# Mutations in a nanobody modelled against an NlpC/P60 domain protein

The starting design was a 122-residue nanobody (VHH) modelled on an NlpC/P60 domain-containing protein from Sphingomonadales. Every structure and binding outcome here came from computation, not experiment.

Target sequence: MNADLAAAALNLIGTPFRLHGRDPARGLDCVGLVAEAMRRAGFHPVPPGGYGLRALSVDALVPHAEASGLAPVPDDGDVVLARVSPVQAHLLVAAPDGFVHAHAGLGRVTFLPGPLPWPVAREWRVLSERP

Starting nanobody: QVQLVESGGGSAQPGGSLRLSCAVSGSGFYVLSAGWFRQAPGKQRELVARIKSVGDPTNYADSVKGRFTISRDNGWNTVYLQSNSLKPEDSAVYYCNVNVFSRELNALVDYWGQGTQVTVSS

This is the structural model for those sequences.
Amino acid sequence: MNADLAAAALNLIGTPFRLHGRDPARGLDCVGLVAEAMRRAGFHPVPPGGYGLRALSVDALVPHAEASGLAPVPDDGDVVLARVSPVQAHLLVAAPDGFVHAHAGLGRVTFLPGPLPWPVAREWRVLSERP
Amino acid sequence: QVQLVESGGGSAQPGGSLRLSCAVSGSGFYVLSAGWFRQAPGKQRELVARIKSVGDPTNYADSVKGRFTISRDNGWNTVYLQSNSLKPEDSAVYYCNVNVFSRELNALVDYWGQGTQVTVSS
Repeated sequence: MNADLAAAALNLIGTPFRLHGRDPARGLDCVGLVAEAMRRAGFHPVPPGGYGLRALSVDALVPHAEASGLAPVPDDGDVVLARVSPVQAHLLVAAPDGFVHAHAGLGRVTFLPGPLPWPVAREWRVLSERP
Repeated sequence: QVQLVESGGGSAQPGGSLRLSCAVSGSGFYVLSAGWFRQAPGKQRELVARIKSVGDPTNYADSVKGRFTISRDNGWNTVYLQSNSLKPEDSAVYYCNVNVFSRELNALVDYWGQGTQVTVSS
């Protein structure tokens, strides 16, 4: 868990949900949440575009995660991709005692107490920008 | 929940210094930022200084830049305002504020202290 990324994500709780949302004043989806939290924590994300609600695939996300400076890890990632169903993936930001995520059903960014209720497909760690 | 207790106020001579402290207690929350505000009689409450956990760590009102320093300990148990080169116009009630994520409420919440008086004589 990266403390700055987690704190940035926690600051976004209550933001409205919006598919393809990238502006916290108007709403965020799960990709938008990760991108905005990374930007606030001093990283330079390159989020994907052109996806549908159920079409966020692992293969489509991996190149963008790498371009955003996320390094893959086997566990304890700062950013987690979970399989909500066979056709639906979900991005979350690790925080103390749980995760922050954009909840389409609730219509907002919210905190999910851990552990995750879904299988993990991929995890990444943010790379330090300072020597 | 969260409880805030300010201390360190009192009287000072012009050019003097005071160190304000805000003790932060309670459980089930994460502090995301803390700040000091002040209110003089007949005036609106104004931001003096703020420190954030992420991004730009400090922000100051123009009237106090170079004279006041906000800081905190690693655990956010105490937030400080070192107030140097005090002027009579700095006389006000100073309030501590923290913005937290509350696990119980699953929401961002602001908490305020009771205030501590700073009086700079002329």

Residues are numbered sequentially along each chain, not by an antibody scheme. In the starting model, binder Y30 and L32 of CDR1 both lay against target L10, with Y30 also reaching P96 and L32 reaching A7 and N11. Binder V54 of CDR2 covered target D4, A7 and A8.

From CDR3, F101 rested on target L10, I13 and F111, R103 formed a salt bridge with target D97, and L108 touched target N11. Binder N106 hydrogen-bonded to target T110 and the F111 backbone, and also leaned on F111.

Each candidate was made from, and compared with, the parent sequence, meaning the best design up to that point.

## Y30F, F101I and L108W

When the binder underwent Y30F, F101I and L108W, its complex was predicted to form far less readily. The mutations removed a hydroxyl near target L10 and P96, took away the ring over L10, I13 and F111, and added bulk beside N11. No reliable binding arrangement emerged, and no single mutation could be blamed.

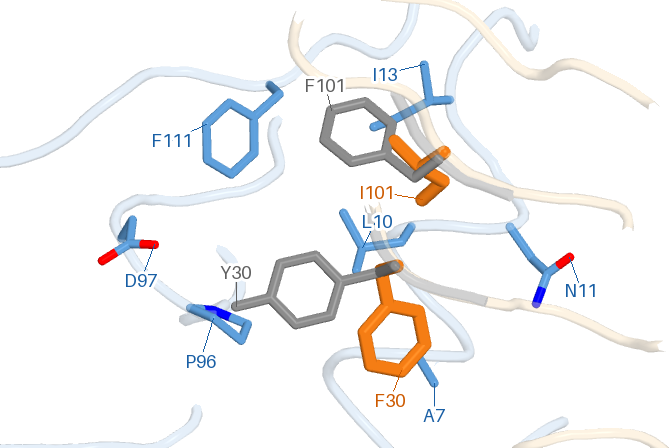
F101I and Y30F overlaid on the parent pose near target L10, I13, P96 and F111, with old side chains gray, new ones orange and target residues blue. Throughout, dashed lines are the polar contacts of just the one model drawn; the text follows the consensus of the predictions, so the two can differ.

## G55L and L108N

Under G55L and L108N, predicted affinity moved sharply downward. Binder G55 had made no lasting contact, whereas L108 had offered a nonpolar surface to target N11. The candidate could not be placed with confidence, leaving the two effects unresolved.

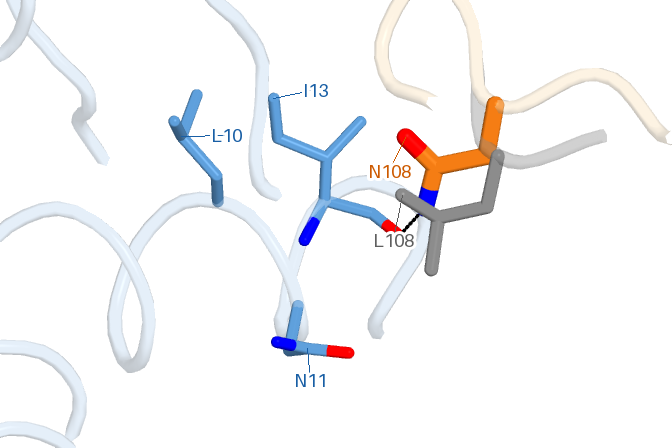
L108N beside target L10, N11 and I13.

## Y30W, L32R and S53N

The combination of Y30W, L32R and S53N greatly impaired predicted binding. It enlarged the ring near target P96, introduced a charge where leucine had covered target A7, L10 and N11, and replaced a serine that grazed D4 and A7. Crowding or a buried charge might have contributed, but there was no dependable model to check.

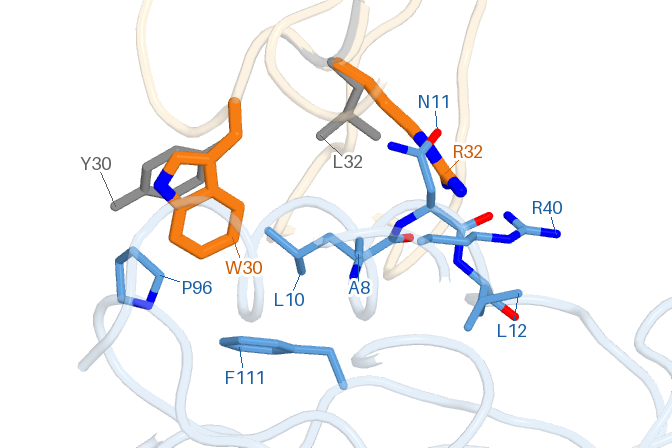
L32R and Y30W overlaid on the parent pose near target L10, N11 and P96.

## G55N, N99K and R103Y

G55N, N99K and R103Y together counted as a winner for predicted binding. Binder N55 gained a hydrogen bond to the target A41 backbone, and K99 bonded to target N11, which the shorter asparagine had only brushed. Y103 exchanged the salt bridge with target D97 for a hydrogen bond to the P96 backbone and packing against F111, a double role suited to tyrosine's hydroxyl and ring. The credit could not be divided, and all three entered the parent sequence.

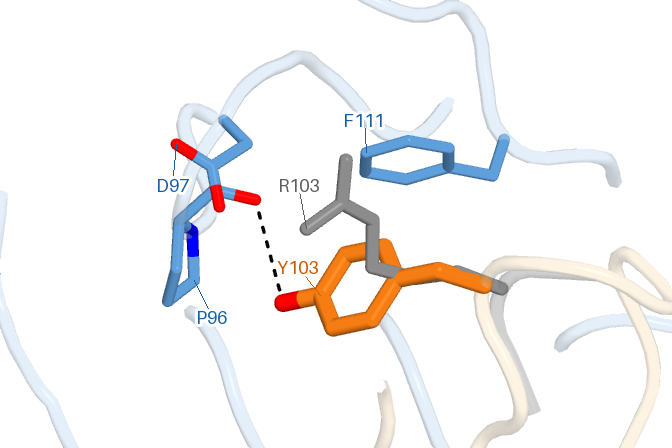
R103Y beside target P96, D97 and F111.

## L108N

Following L108N alone, the complex was predicted to be less stable. The asparagine hydrogen-bonded to the target L10 backbone, but leucine's packing on N11 disappeared, as did the contact between binder L32 and target L10. One polar bond apparently did not repay the lost packing, and L108 was retained.

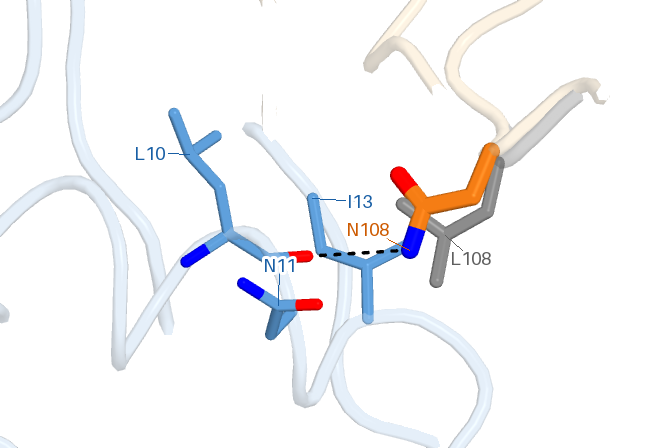
L108N against target L10, N11 and I13.

## Y30H

Y30H greatly reduced predicted binding. In the parent sequence, the tyrosine spanned target A7, L10 and P96, all nonpolar. The more polar imidazole may have suited that surface poorly, although the uncertain pose left this an inference.

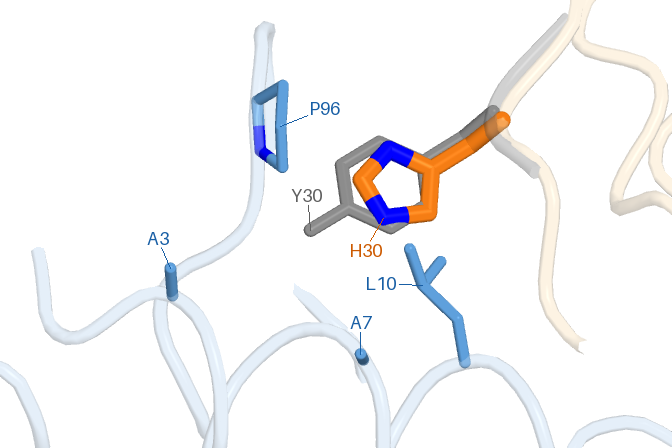
Y30H near target A3, A7, L10 and P96.

## K52E

With K52E in CDR2, the complex was predicted to form far more readily. Neither lysine nor glutamate kept a steady contact with the target, so the contacts did not explain the gain. The charge reversal might have acted through longer-range electrostatics or loop conformation. E52 joined the parent sequence.

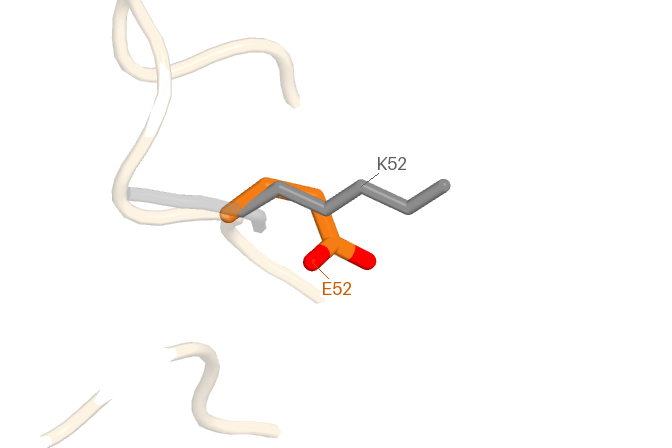
K52E, with no target residue close enough to be drawn.

## F101L

Under F101L, computed affinity fell steeply. Phenylalanine had bridged target L10, I13 and F111, and no trustworthy pose remained with leucine. Because leucine is also hydrophobic, the size or flat face of the ring probably mattered.

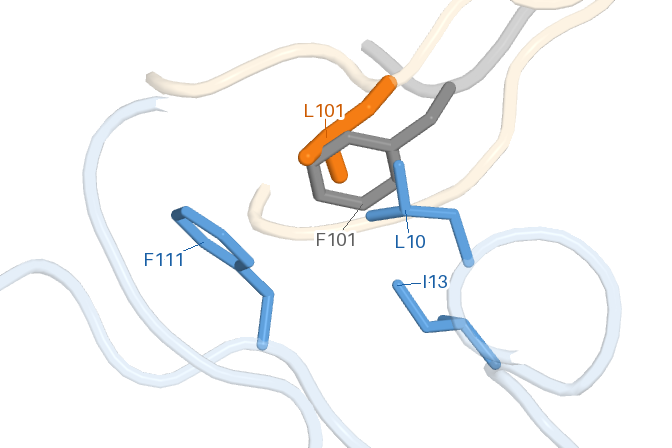
F101L near target L10, I13 and F111.

## F101I

F101I, now tested alone, severely impaired predicted binding. Like leucine, the β-branched isoleucine gave no settled pose in place of the ring's contacts with target L10, I13 and F111. Rearranging the same aliphatic volume did not help.

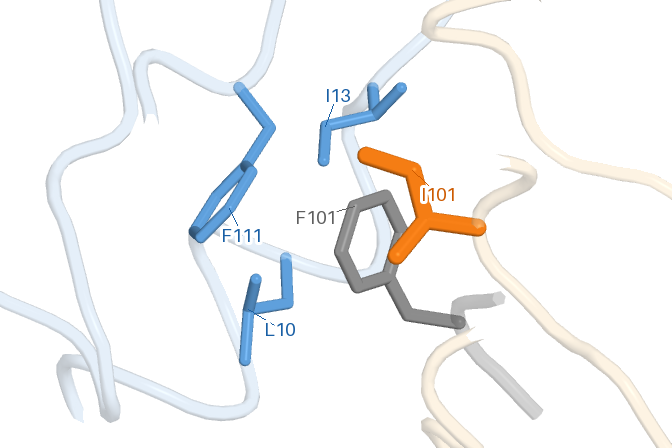
F101I near target L10, I13 and F111.

## N55L and P57A

N55L with P57A was a winner for modelled binding. Binder position 55 kept its backbone hydrogen bond to target D4 and traded the bond to the A41 backbone for packing on D4, A41 and R130. Leucine plausibly suited the alanine and the aliphatic parts of the two charged side chains. Binder V54 meanwhile lost contact with A41.

Position 57 made no steady contact before or after, but removing a proline could have altered the loop, so leucine could not take sole credit. Both mutations were carried forward.

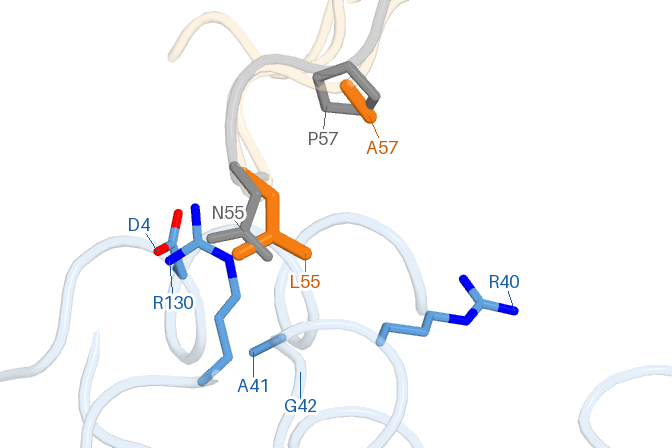
N55L and P57A, with target D4, A41 and R130.

## V54M, F101Q and N106W

Following V54M, F101Q and N106W, the modelled complex was far less stable. The mutations lengthened the side chain over target A7 and A8, made position 101 polar, and removed the amide at the bonds to target T110 and F111. The pose was unreliable. Losing F101 might have sufficed, so little was learned about the other two positions.

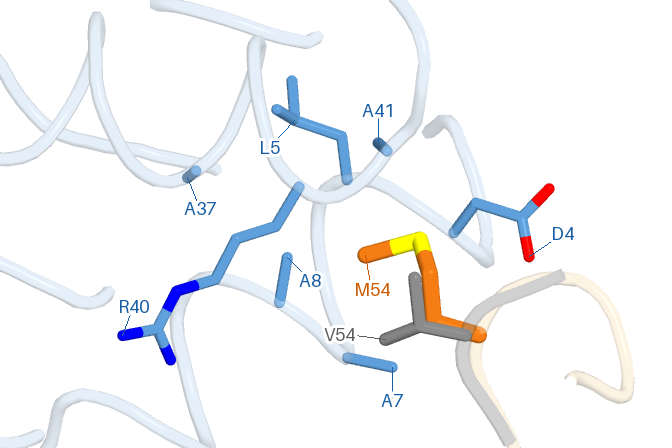
V54M overlaid on the parent pose near target D4, A7, A8 and A41.

## F101P

F101P caused a large reduction in predicted binding, with no convincing pose. Proline lacks the reach of the ring that covered target L10, I13 and F111, and it may also have constrained the CDR3 backbone.

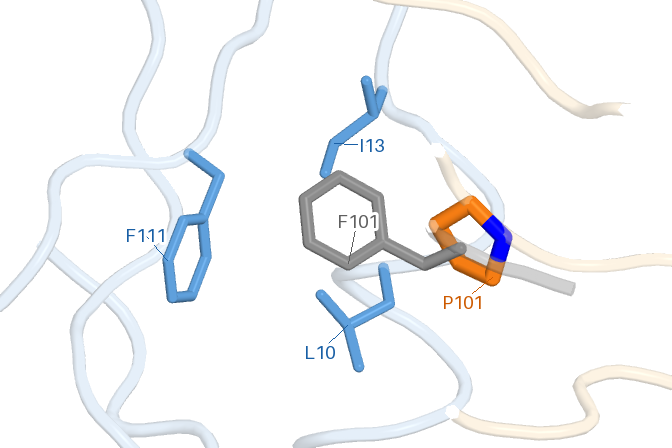
F101P overlaid on the parent pose near target L10, I13 and F111.

## L55I and K99I

When the binder underwent L55I and K99I, the complex was expected to form much less readily. The binder shifted on the target. I55 only skimmed target D4, losing the backbone bond and the packing on A41 and R130, while I99 gave up the bond to target N11. Branching close to the backbone may have fitted poorly at either position.

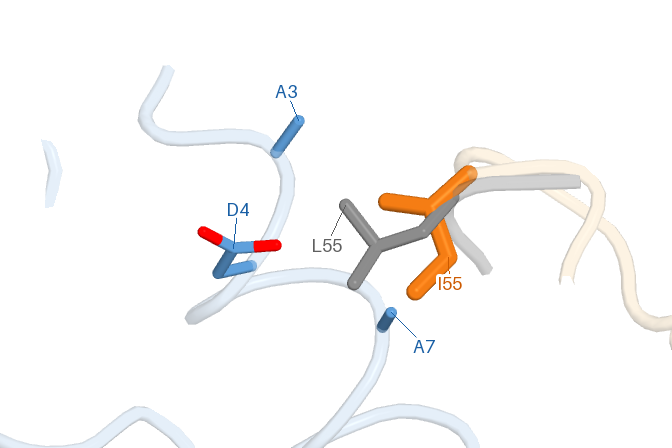
L55I near target A3, D4 and A7, with the parent binder overlaid on the new pose.

## Y30V

Under Y30V, predicted affinity hardly moved. Valine kept the contact with target L10 but no longer reached A7 or P96, suggesting that those two contacts were dispensable. Set beside Y30H, this implied that nonpolar contact with L10 mattered more than a ring. The parent sequence kept Y30.

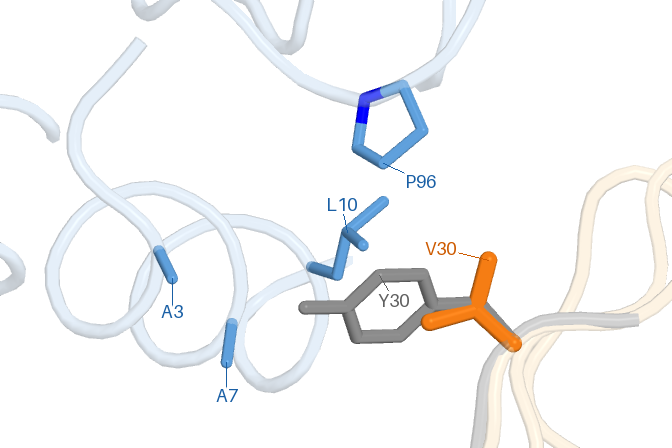
Y30V near target A3, A7, L10 and P96.

## K99N

The reversion K99N left predicted binding about the same. The hydrogen bond to target N11 gave way to a glancing contact, so that bond apparently added little in this background. Its loss alone was therefore unlikely to explain the result for L55I and K99I. K99 stayed.

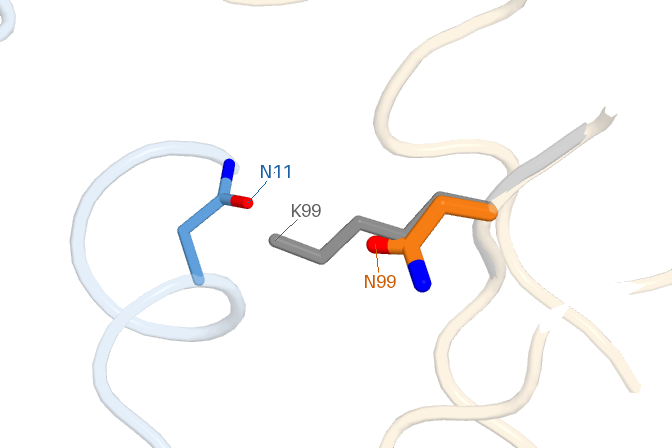
K99N beside target N11.

## Y30T, L55Y and K99H

Y30T, L55Y and K99H together were a heavy loser for predicted binding. Binder Y55 kept leucine's contacts and added a hydrogen bond to the target A41 backbone, and V54 gained contact with target D4. However, T30 scarcely reached target L10, H99 scarcely reached N11, and binder N106 lost its bond to T110 and its packing on F111. Losses around CDR1 and CDR3 seemed to outweigh the gains in CDR2, though no mutation was isolated.

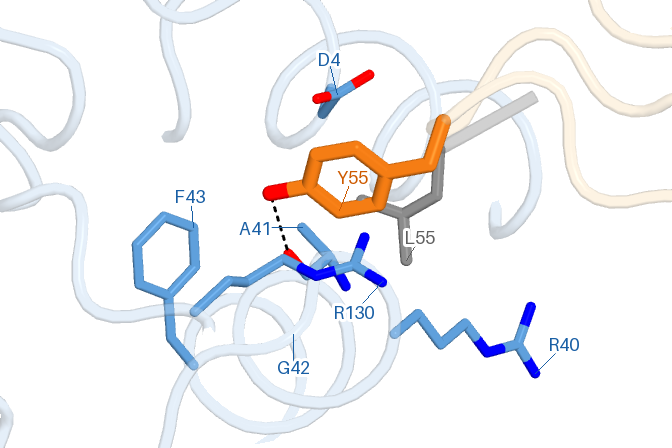
L55Y near target D4, R40, A41 and R130.

## L55G and Y103K

Following L55G and Y103K, the complex was computed to be less stable. Glycine kept the backbone bond to target D4 but lost all of leucine's packing, although binder V54 now touched D4. K103 restored a salt bridge with target D97 at the cost of tyrosine's contacts with P96 and F111. The ion pair apparently could not offset the combined losses, and the parent sequence stood.

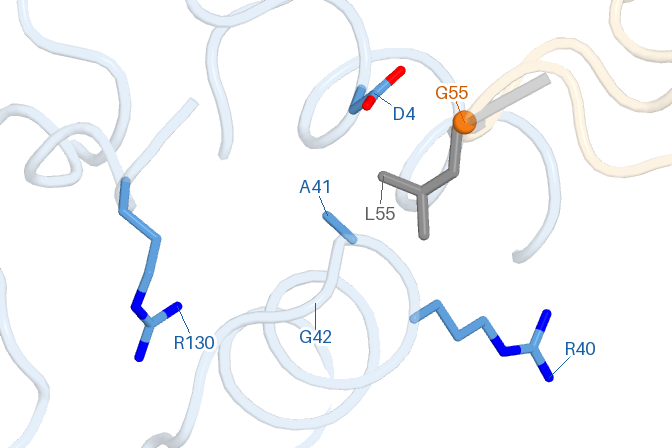
L55G near target D4, A41 and R130.

## V54K and N106S

V54K and N106S sharply reduced predicted binding. Lysine brought a long, charged side chain to target A7 and A8, while serine may have been too short to reproduce asparagine's bonds to target T110 and F111. Without a credible pose, either or both could have been responsible.

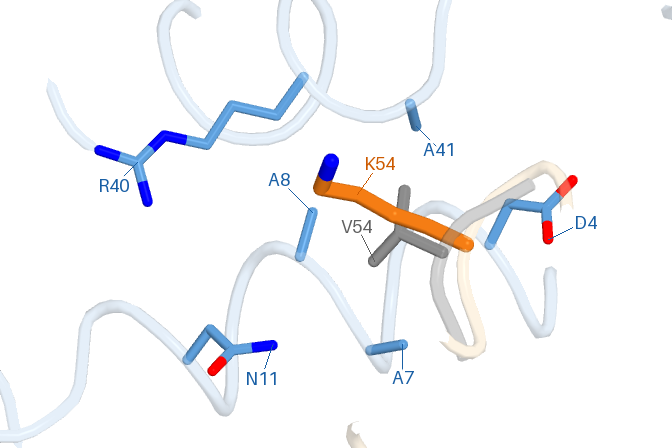
V54K near target D4, A7, A8 and R40.

## Final design

The best design was the candidate produced by N55L and P57A. It differed from the start by K52E, G55L, P57A, N99K and R103Y, had a confidently modelled interface, and was predicted to bind far better.

Final nanobody: QVQLVESGGGSAQPGGSLRLSCAVSGSGFYVLSAGWFRQAPGKQRELVARIESVLDATNYADSVKGRFTISRDNGWNTVYLQSNSLKPEDSAVYYCNVKVFSYELNALVDYWGQGTQVTVSS

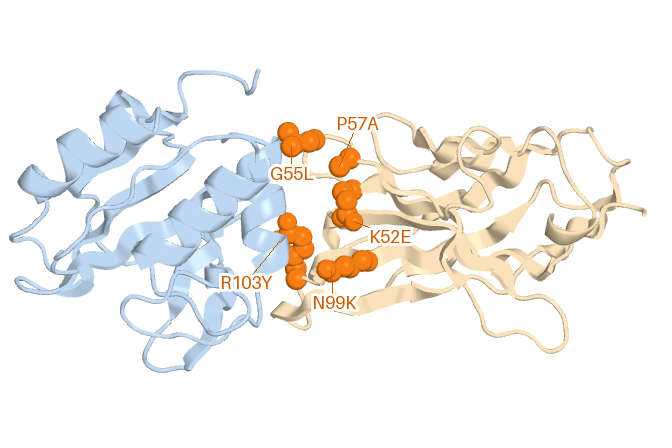
The whole final complex, with the target pale blue, the binder pale orange and the side chains that differ from the start as orange spheres.

## What the predictions favored

The predictions favored nonpolar coverage of the target surface formed by A7, L10, I13 and F111. Binder F101 was the clearest requirement, as leucine, isoleucine and proline each caused a large predicted loss. Position 30 accepted tyrosine or valine against target L10, but not histidine. Leucine was preferred to asparagine at 108, beside target N11. Binder L32, V54 and N106 also carried the interface, but were changed only in combinations, so their individual needs remained uncertain.

At the edges, the favored designs had L55 against target D4, A41 and R130, and Y103 against target P96 and F111, although neither was tested alone. Position 99 took lysine or asparagine about equally well, and glutamate was strongly favored over lysine at 52 despite making no steady contact. The changes to avoid were removing the ring at 101, placing polar side chains on the nonpolar patch, and giving up broad packing for a single hydrogen bond or salt bridge.